Researcher: The target is a DUF5615 domain-containing protein from Mammaliicoccus.

Target sequence: MNKQKVGIDGCNITSEIYVEILQHTSNIDIVACTDESLSKAISMKNKYDIPQVMTRSKMYKDKKIDYIIKL

Starting nanobody sequence: QLQLVESGGGLVQPGGSLRLSCEASGFISEDQVTGWYRQAPGKQRELVAFIFPGGTTLYADSVKGRFTISRDNAKNTVYLQMNSLRPEDTAIYYCATVRMRGRAIDFGEFYWGKGTPVTVSS

This is the structural model for those sequences.
Amino acid sequence: MNKQKVGIDGCNITSEIYVEILQHTSNIDIVACTDESLSKAISMKNKYDIPQVMTRSKMYKDKKIDYIIKL
Amino acid sequence: QLQLVESGGGLVQPGGSLRLSCEASGFISEDQVTGWYRQAPGKQRELVAFIFPGGTTLYADSVKGRFTISRDNAKNTVYLQMNSLRPEDTAIYYCATVRMRGRAIDFGEFYWGKGTPVTVSS
């Protein structure tokens, strides 16, 4: 069973809906989130126990991330 | 031009089953993310299920274990098998698709079908 590593680009109410679904999906690891507002990214990280906040540039350059969900 | 045509909706009793189809015409690439949303009268459109290019699926909690999304690439068709239907599943079901840009999936760029109505009632 391959785990898909997912980054979240956009930390808002809409993206929280998808984060909750993804966390109940056994084949998916949410590994990072990013937002133009650092405080929104930190809030999502802490609420959903996401391992890290990245800058958008770092997220899009990180080849270990399989999918980036942009919201 | 890409077009999505949903079919398979109808009237069904609680506990029953339906299979929805979403057939794409026009260009469909191997990097499409395709799924189903639904909208009940007076409610916001909500996610039901998605299938990613690599075959990974995800489901809303309300349908998990009852609905199954699948893809037939030869027919450019995505299916939603709906089992153990309940009155609260009553909605118009919309197919939606978006082409990935690299690894990114922009949920603001979905193409939407016209919808197929599903009514679950005794």

Modeller: All structures and binding outcomes here are computed predictions, not measurements.

Researcher: The first trial is F50H, in the binder's CDR2. What happens?

Modeller: It underperforms the starting design in silico, so that design remains the incumbent. Phenylalanine and histidine both only graze target Tyr18. A more polar ring may suit the spot less well, but the contacts don't explain the loss.

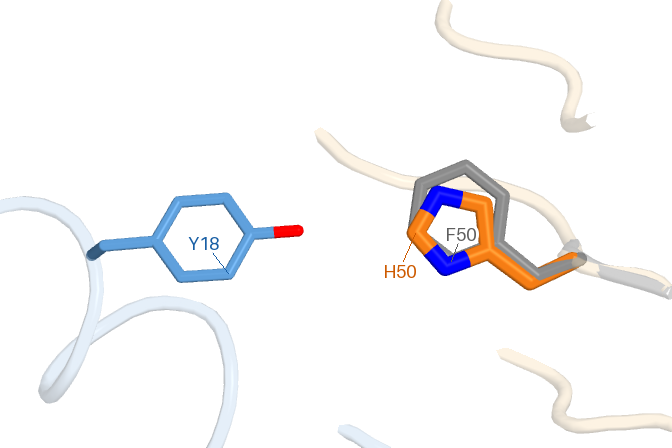
F50H beside target Tyr18, with the old binder overlaid on the new pose, the old side chain gray, the new one orange and the target residue blue. In every panel, a dashed line is a polar contact in that particular model; the text counts only contacts that most of the models share.

Researcher: What about F107M, in CDR3?

Modeller: It is predicted to be tolerated, without a gain, so Phe107 stays. Like the ring, methionine rests against target Tyr18, Ile69 and Leu71, and the backbone hydrogen bond with target Lys70 persists. A large hydrophobic side chain apparently suffices, aromatic or not.

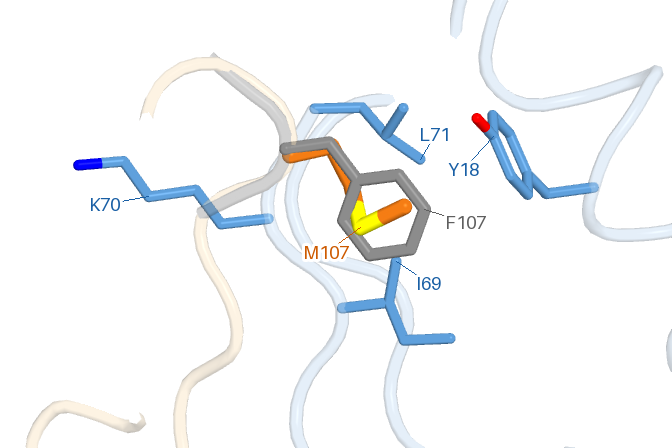
F107M with target Tyr18, Ile69, Lys70 and Leu71.

Researcher: And T57V, in CDR2?

Modeller: The mutation is computed to be neutral and isn't kept. Threonine skims target Thr25, while the similarly shaped valine skims Thr25 and Asn27. Nearby, binder Thr56 gains contact with target Gln4, and binder Leu58 loses its packing against target Ile21.

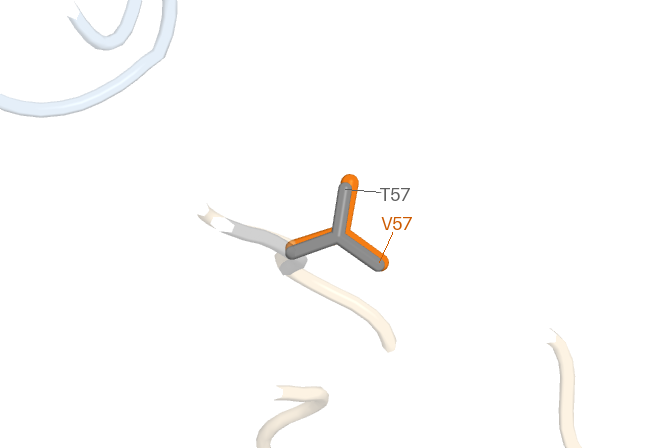
T57V, with no target residue near enough to draw.

Researcher: How does R103K fare in CDR3?

Modeller: It is predicted to bind more tightly and becomes the incumbent. Arginine hydrogen-bonds to the target backbone at Tyr60, Asp62 and Ile65, but lies near the target's positive Lys63. Lysine keeps the Asp62 and Ile65 bonds, the Asp66 contact and the backbone pairing with Ile68. It gives up the Tyr60 bond and lies against Tyr60 and Ile68, while binder Ala104 also meets Tyr60. Closer packing and less repulsion from Lys63 plausibly explain the gain.

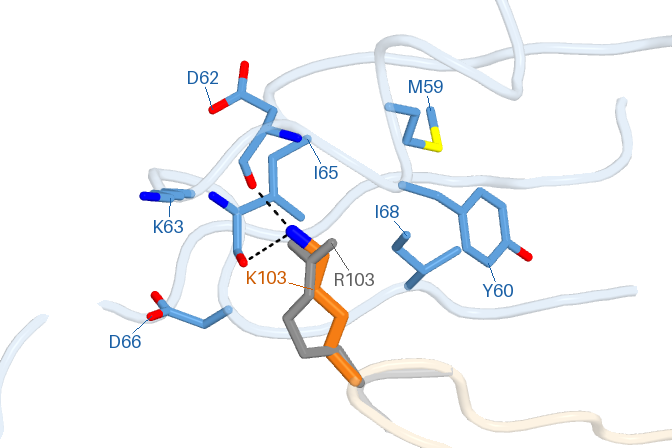
R103K among target Tyr60, Asp62, Lys63, Ile65, Asp66 and Ile68.

Researcher: What does K103D do at that position?

Modeller: It is predicted to be severely damaging, so Lys103 stays. The variant can't be placed reliably on the target, leaving its contacts unknown. Aspartate is short, negative and unable to donate lysine's hydrogen bonds, so it probably suits the backbone carbonyls of target Asp62 and Ile65 poorly.

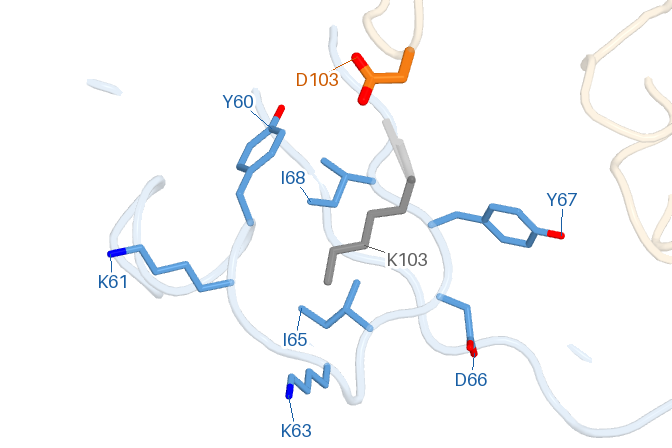
K103D overlaid on the earlier design's pose, near target Tyr60, Lys63, Ile65, Asp66 and Ile68.

Researcher: And its neighbor, A104V?

Modeller: Predicted binding is about the same, and the incumbent stands. Alanine touches target Tyr60, and the larger valine reaches Ile68 too. There seems to be room for extra bulk, but little reward for it.

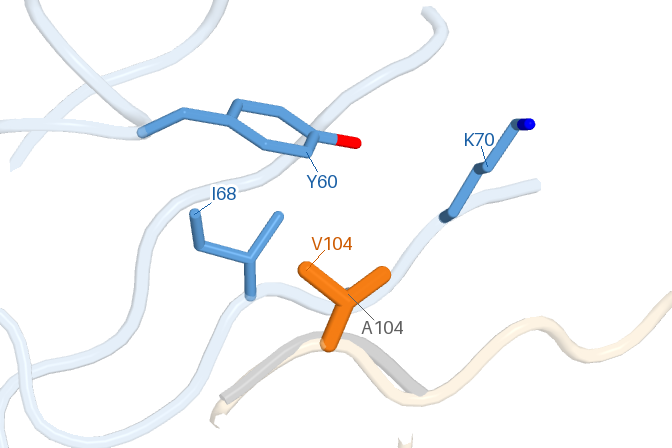
A104V with target Tyr60, Ile68 and Lys70.

Researcher: What comes of F107N?

Modeller: This variant is predicted to bind more weakly and is dropped. Asparagine keeps the backbone bond with target Lys70 and still touches Leu71, but loses Ile69 and exchanges packing against Tyr18 for a hydrogen bond. Binder Thr56 also shifts from target Ile28 to Gln4. The new bond probably can't repay the lost hydrophobic burial.

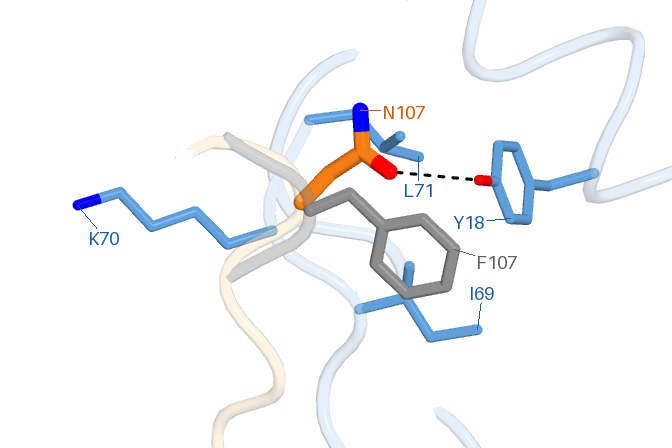
F107N beside target Tyr18, Ile69, Lys70 and Leu71.

Researcher: Suppose T56M in CDR2 comes together with K103R?

Modeller: The pair is level with the incumbent in silico, and neither mutation is kept. Methionine extends threonine's contact with target Ile28 to Gln4 and Tyr67. Arginine regains the bond to target Tyr60's backbone but lacks lysine's packing against Tyr60 and Ile68. Since lysine did better earlier, methionine may offset the reversal, though no trial isolates it.

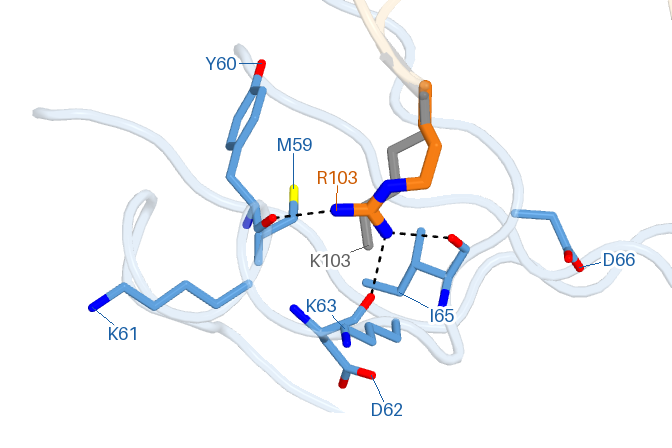
K103R among target Tyr60, Asp62, Lys63, Ile65 and Asp66.

Researcher: How about G54S in CDR2 with M100L in CDR3?

Modeller: Together they are predicted to be tolerated, with no advantage, so the incumbent holds. Glycine only brushes target Met1 and Tyr67, whereas serine hydrogen-bonds to Gln4 and, through its backbone, to Tyr67. Leucine preserves methionine's hydrophobic contact with that tyrosine.

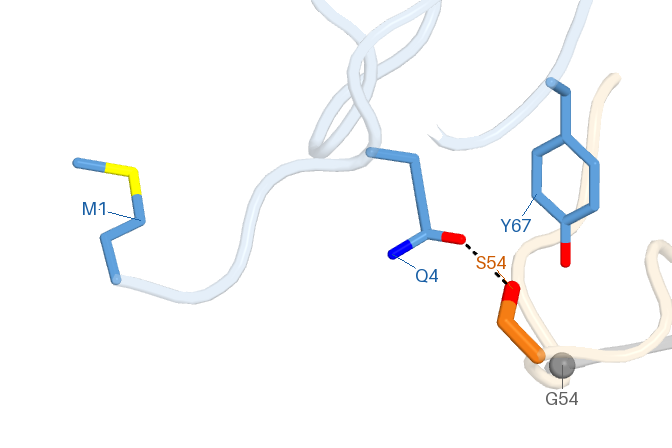
G54S near target Met1, Gln4 and Tyr67.

Researcher: What is the prediction for F107E?

Modeller: It is predicted to destabilize the complex greatly, and Phe107 stays. Glutamate hydrogen-bonds to target Tyr18 and retains the Tyr18 and Leu71 packing and the Lys70 backbone bond, while binder Leu47 gains target Ile21. However, the contact with target Ile69 disappears. Partly burying a charge in this hydrophobic patch likely costs more than burying neutral asparagine.

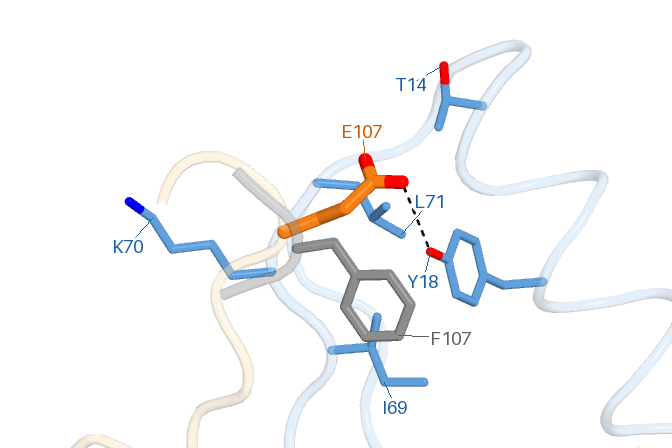
F107E with target Thr14, Tyr18, Ile69, Lys70 and Leu71.

Researcher: And M100A?

Modeller: That mutation is computed to be unfavorable and is discarded. Methionine leans on target Tyr67, while alanine makes no lasting contact. Binder Lys103 also loses its packing against target Tyr60, although binder Leu47 picks up target Ile21. Position 100 seems to need enough length to reach the tyrosine ring.

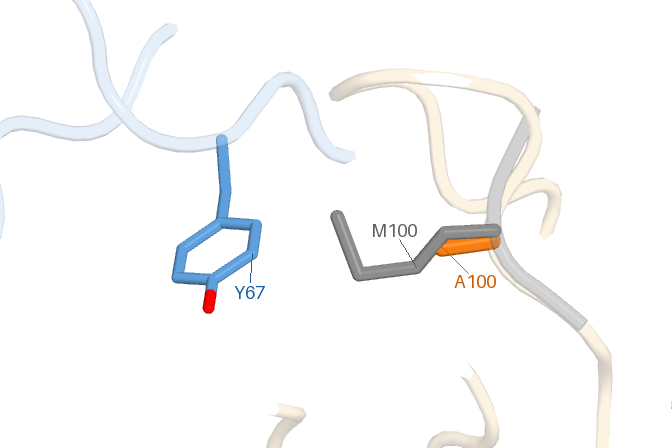
M100A beside target Tyr67.

Researcher: What happens with D106Y and F107N together in CDR3?

Modeller: They underperform the incumbent in silico, so neither is carried forward. Tyrosine still touches target Lys70 but can't form aspartate's salt bridge, and asparagine again bonds to target Tyr18 while losing Ile69. Binder Ile105 loses target Tyr67, and some CDR2 contacts rearrange. F107N is unfavorable alone, so the cost of losing the salt bridge is unclear.

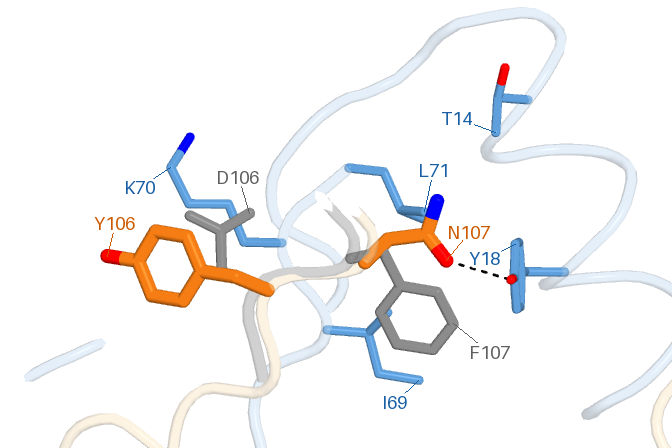
D106Y and F107N with target Thr14, Tyr18, Ile69, Lys70 and Leu71.

Researcher: What does G55M do in CDR2?

Modeller: It leaves predicted binding essentially unchanged, and glycine stays. Glycine lightly touches target Met1, and methionine finds no stable partner on the target, so the added side chain appears to go unused.

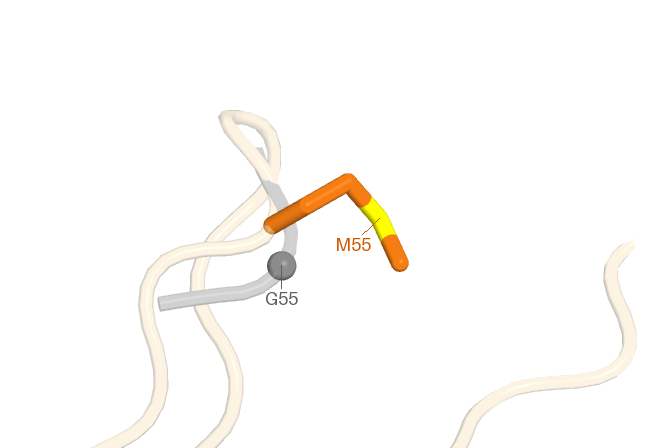
G55M, with no target residue near enough to draw.

Researcher: And T56V in CDR2 with G108N in CDR3?

Modeller: The pair is predicted to be advantageous and gives a new incumbent. Valine replaces threonine's hydroxyl with a methyl group, keeping target Ile28 and adding Gln4. Asparagine just reaches target Lys70 and Leu71, where glycine has no steady contact. The backbone of binder Pro53 also gains a hydrogen bond to target Tyr67. A nonpolar neighbor may suit Ile28, but either mutation could be responsible.

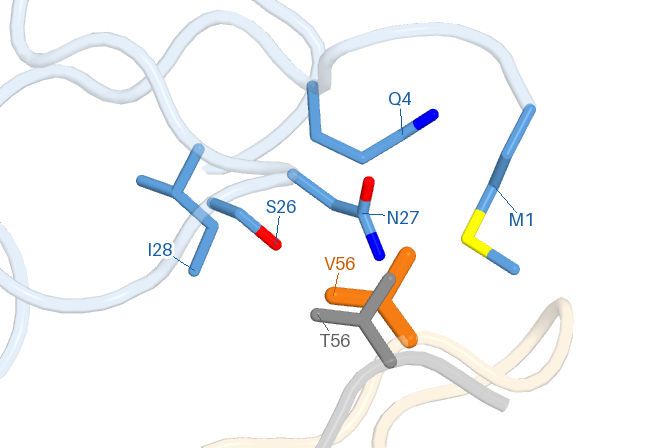
T56V among target Met1, Gln4, Ser26, Asn27 and Ile28.

Researcher: How do G54N and L58V fare, both in CDR2?

Modeller: They are predicted to stabilize the complex, and both are kept. In the incumbent, Gly54 has no persistent contact, whereas asparagine hydrogen-bonds to target Gln4 and lies against Tyr67. Binder Leu58 by now only skims target Ile21, Leu22, Thr25 and Ile28, while valine settles onto Leu22. Binder Phe52 gains target Ile28, and binder Pro53 trades its Tyr67 bond for packing. The loop may fit more snugly, though the credit can't be divided.

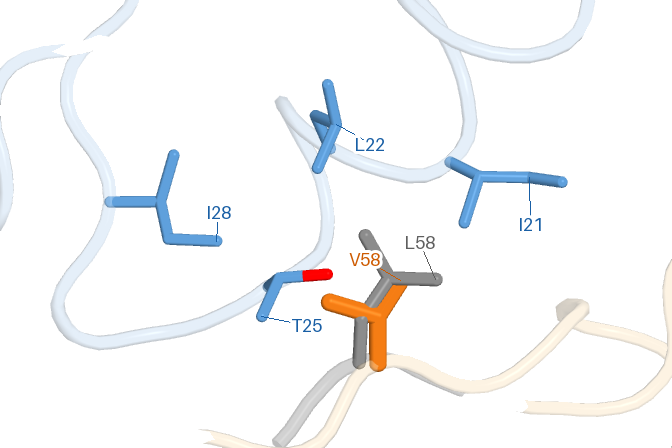
L58V with target Ile21, Leu22, Thr25 and Ile28.

Researcher: What about F52L, in the same loop?

Modeller: It outperforms the incumbent in silico and replaces it. Phenylalanine contacts target Ile28, Tyr67 and Ile69. Leucine keeps only Tyr67, but binder Asn54 gains a hydrogen bond to that tyrosine. The smaller side chain may let the loop seat better, despite touching less of the target itself.

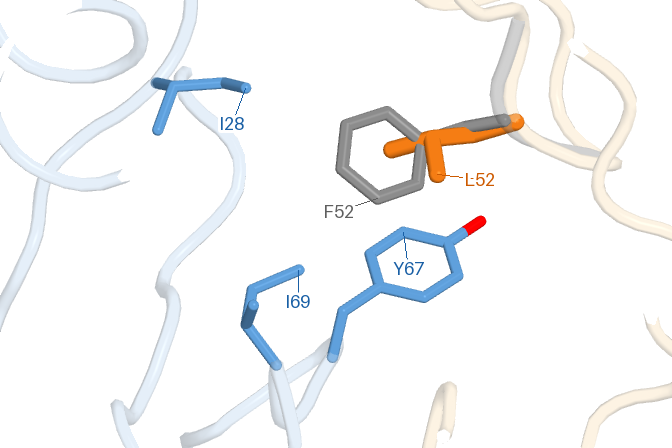
F52L beside target Ile28, Tyr67 and Ile69.

Researcher: And Y59N, also in CDR2?

Modeller: It is computed to be neutral, so Tyr59 stays. Either residue merely grazes target Ile21, which suggests the ring adds little to the interface.

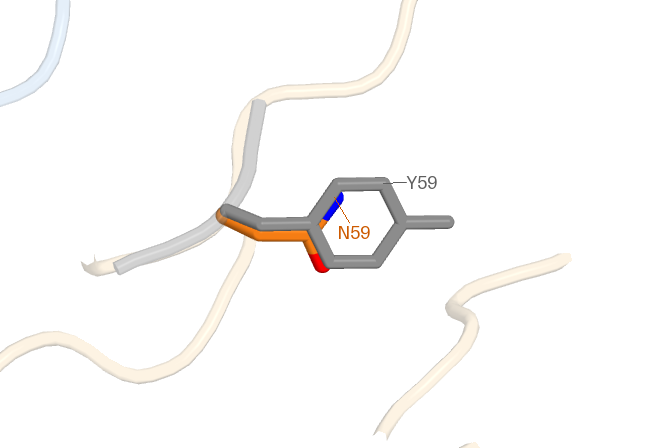
Y59N, with no target residue near enough to draw.

Researcher: Which design is best overall?

Modeller: The one carrying F52L, G54N, T56V, L58V, R103K and G108N. It is predicted to bind far more tightly than the starting nanobody, with a confidently modelled interface.

Final sequence: QLQLVESGGGLVQPGGSLRLSCEASGFISEDQVTGWYRQAPGKQRELVAFILPNGVTVYADSVKGRFTISRDNAKNTVYLQMNSLRPEDTAIYYCATVRMRGKAIDFNEFYWGKGTPVTVSS

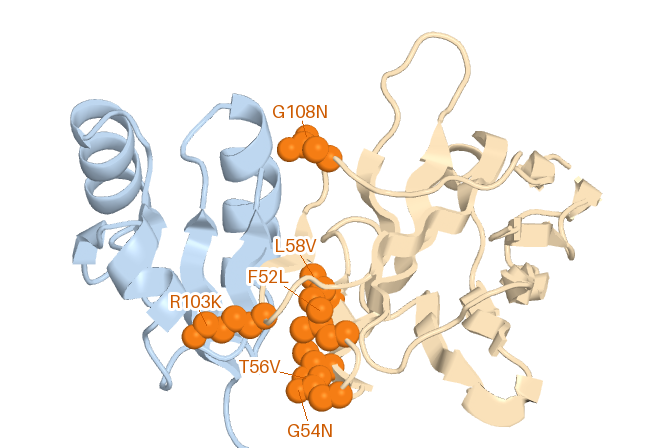
The whole final complex, with the target pale blue, the binder pale orange and the side chains that differ from the start as orange spheres.

Researcher: So what does this target want from a binder?

Modeller: The predictions favor a CDR3 that pairs its backbone, at 103, 105 and 107, with the target strand bearing Ile68 and Lys70. At binder position 103 they prefer lysine to arginine for reaching the target backbone at Asp62 and Ile65. Position 107 suits phenylalanine or methionine against target Tyr18, Ile69 and Leu71, and position 100 a hydrophobic side chain long enough to meet target Tyr67. Binder Asp106 forms a salt bridge with target Lys70, though its worth isn't isolated.

In CDR2 they favor leucine over phenylalanine at 52. Valines at 56 and 58, against target Ile28 and Leu22, and an asparagine at 54, bonding to target Gln4 and Tyr67, are supported only as parts of paired mutations. The mutations tried at 55, 57, 59 and 104 make little difference. Above all, the predictions argue against a negative charge at 103 or 107, and also against a small polar residue at 107 or a shortened side chain at 100.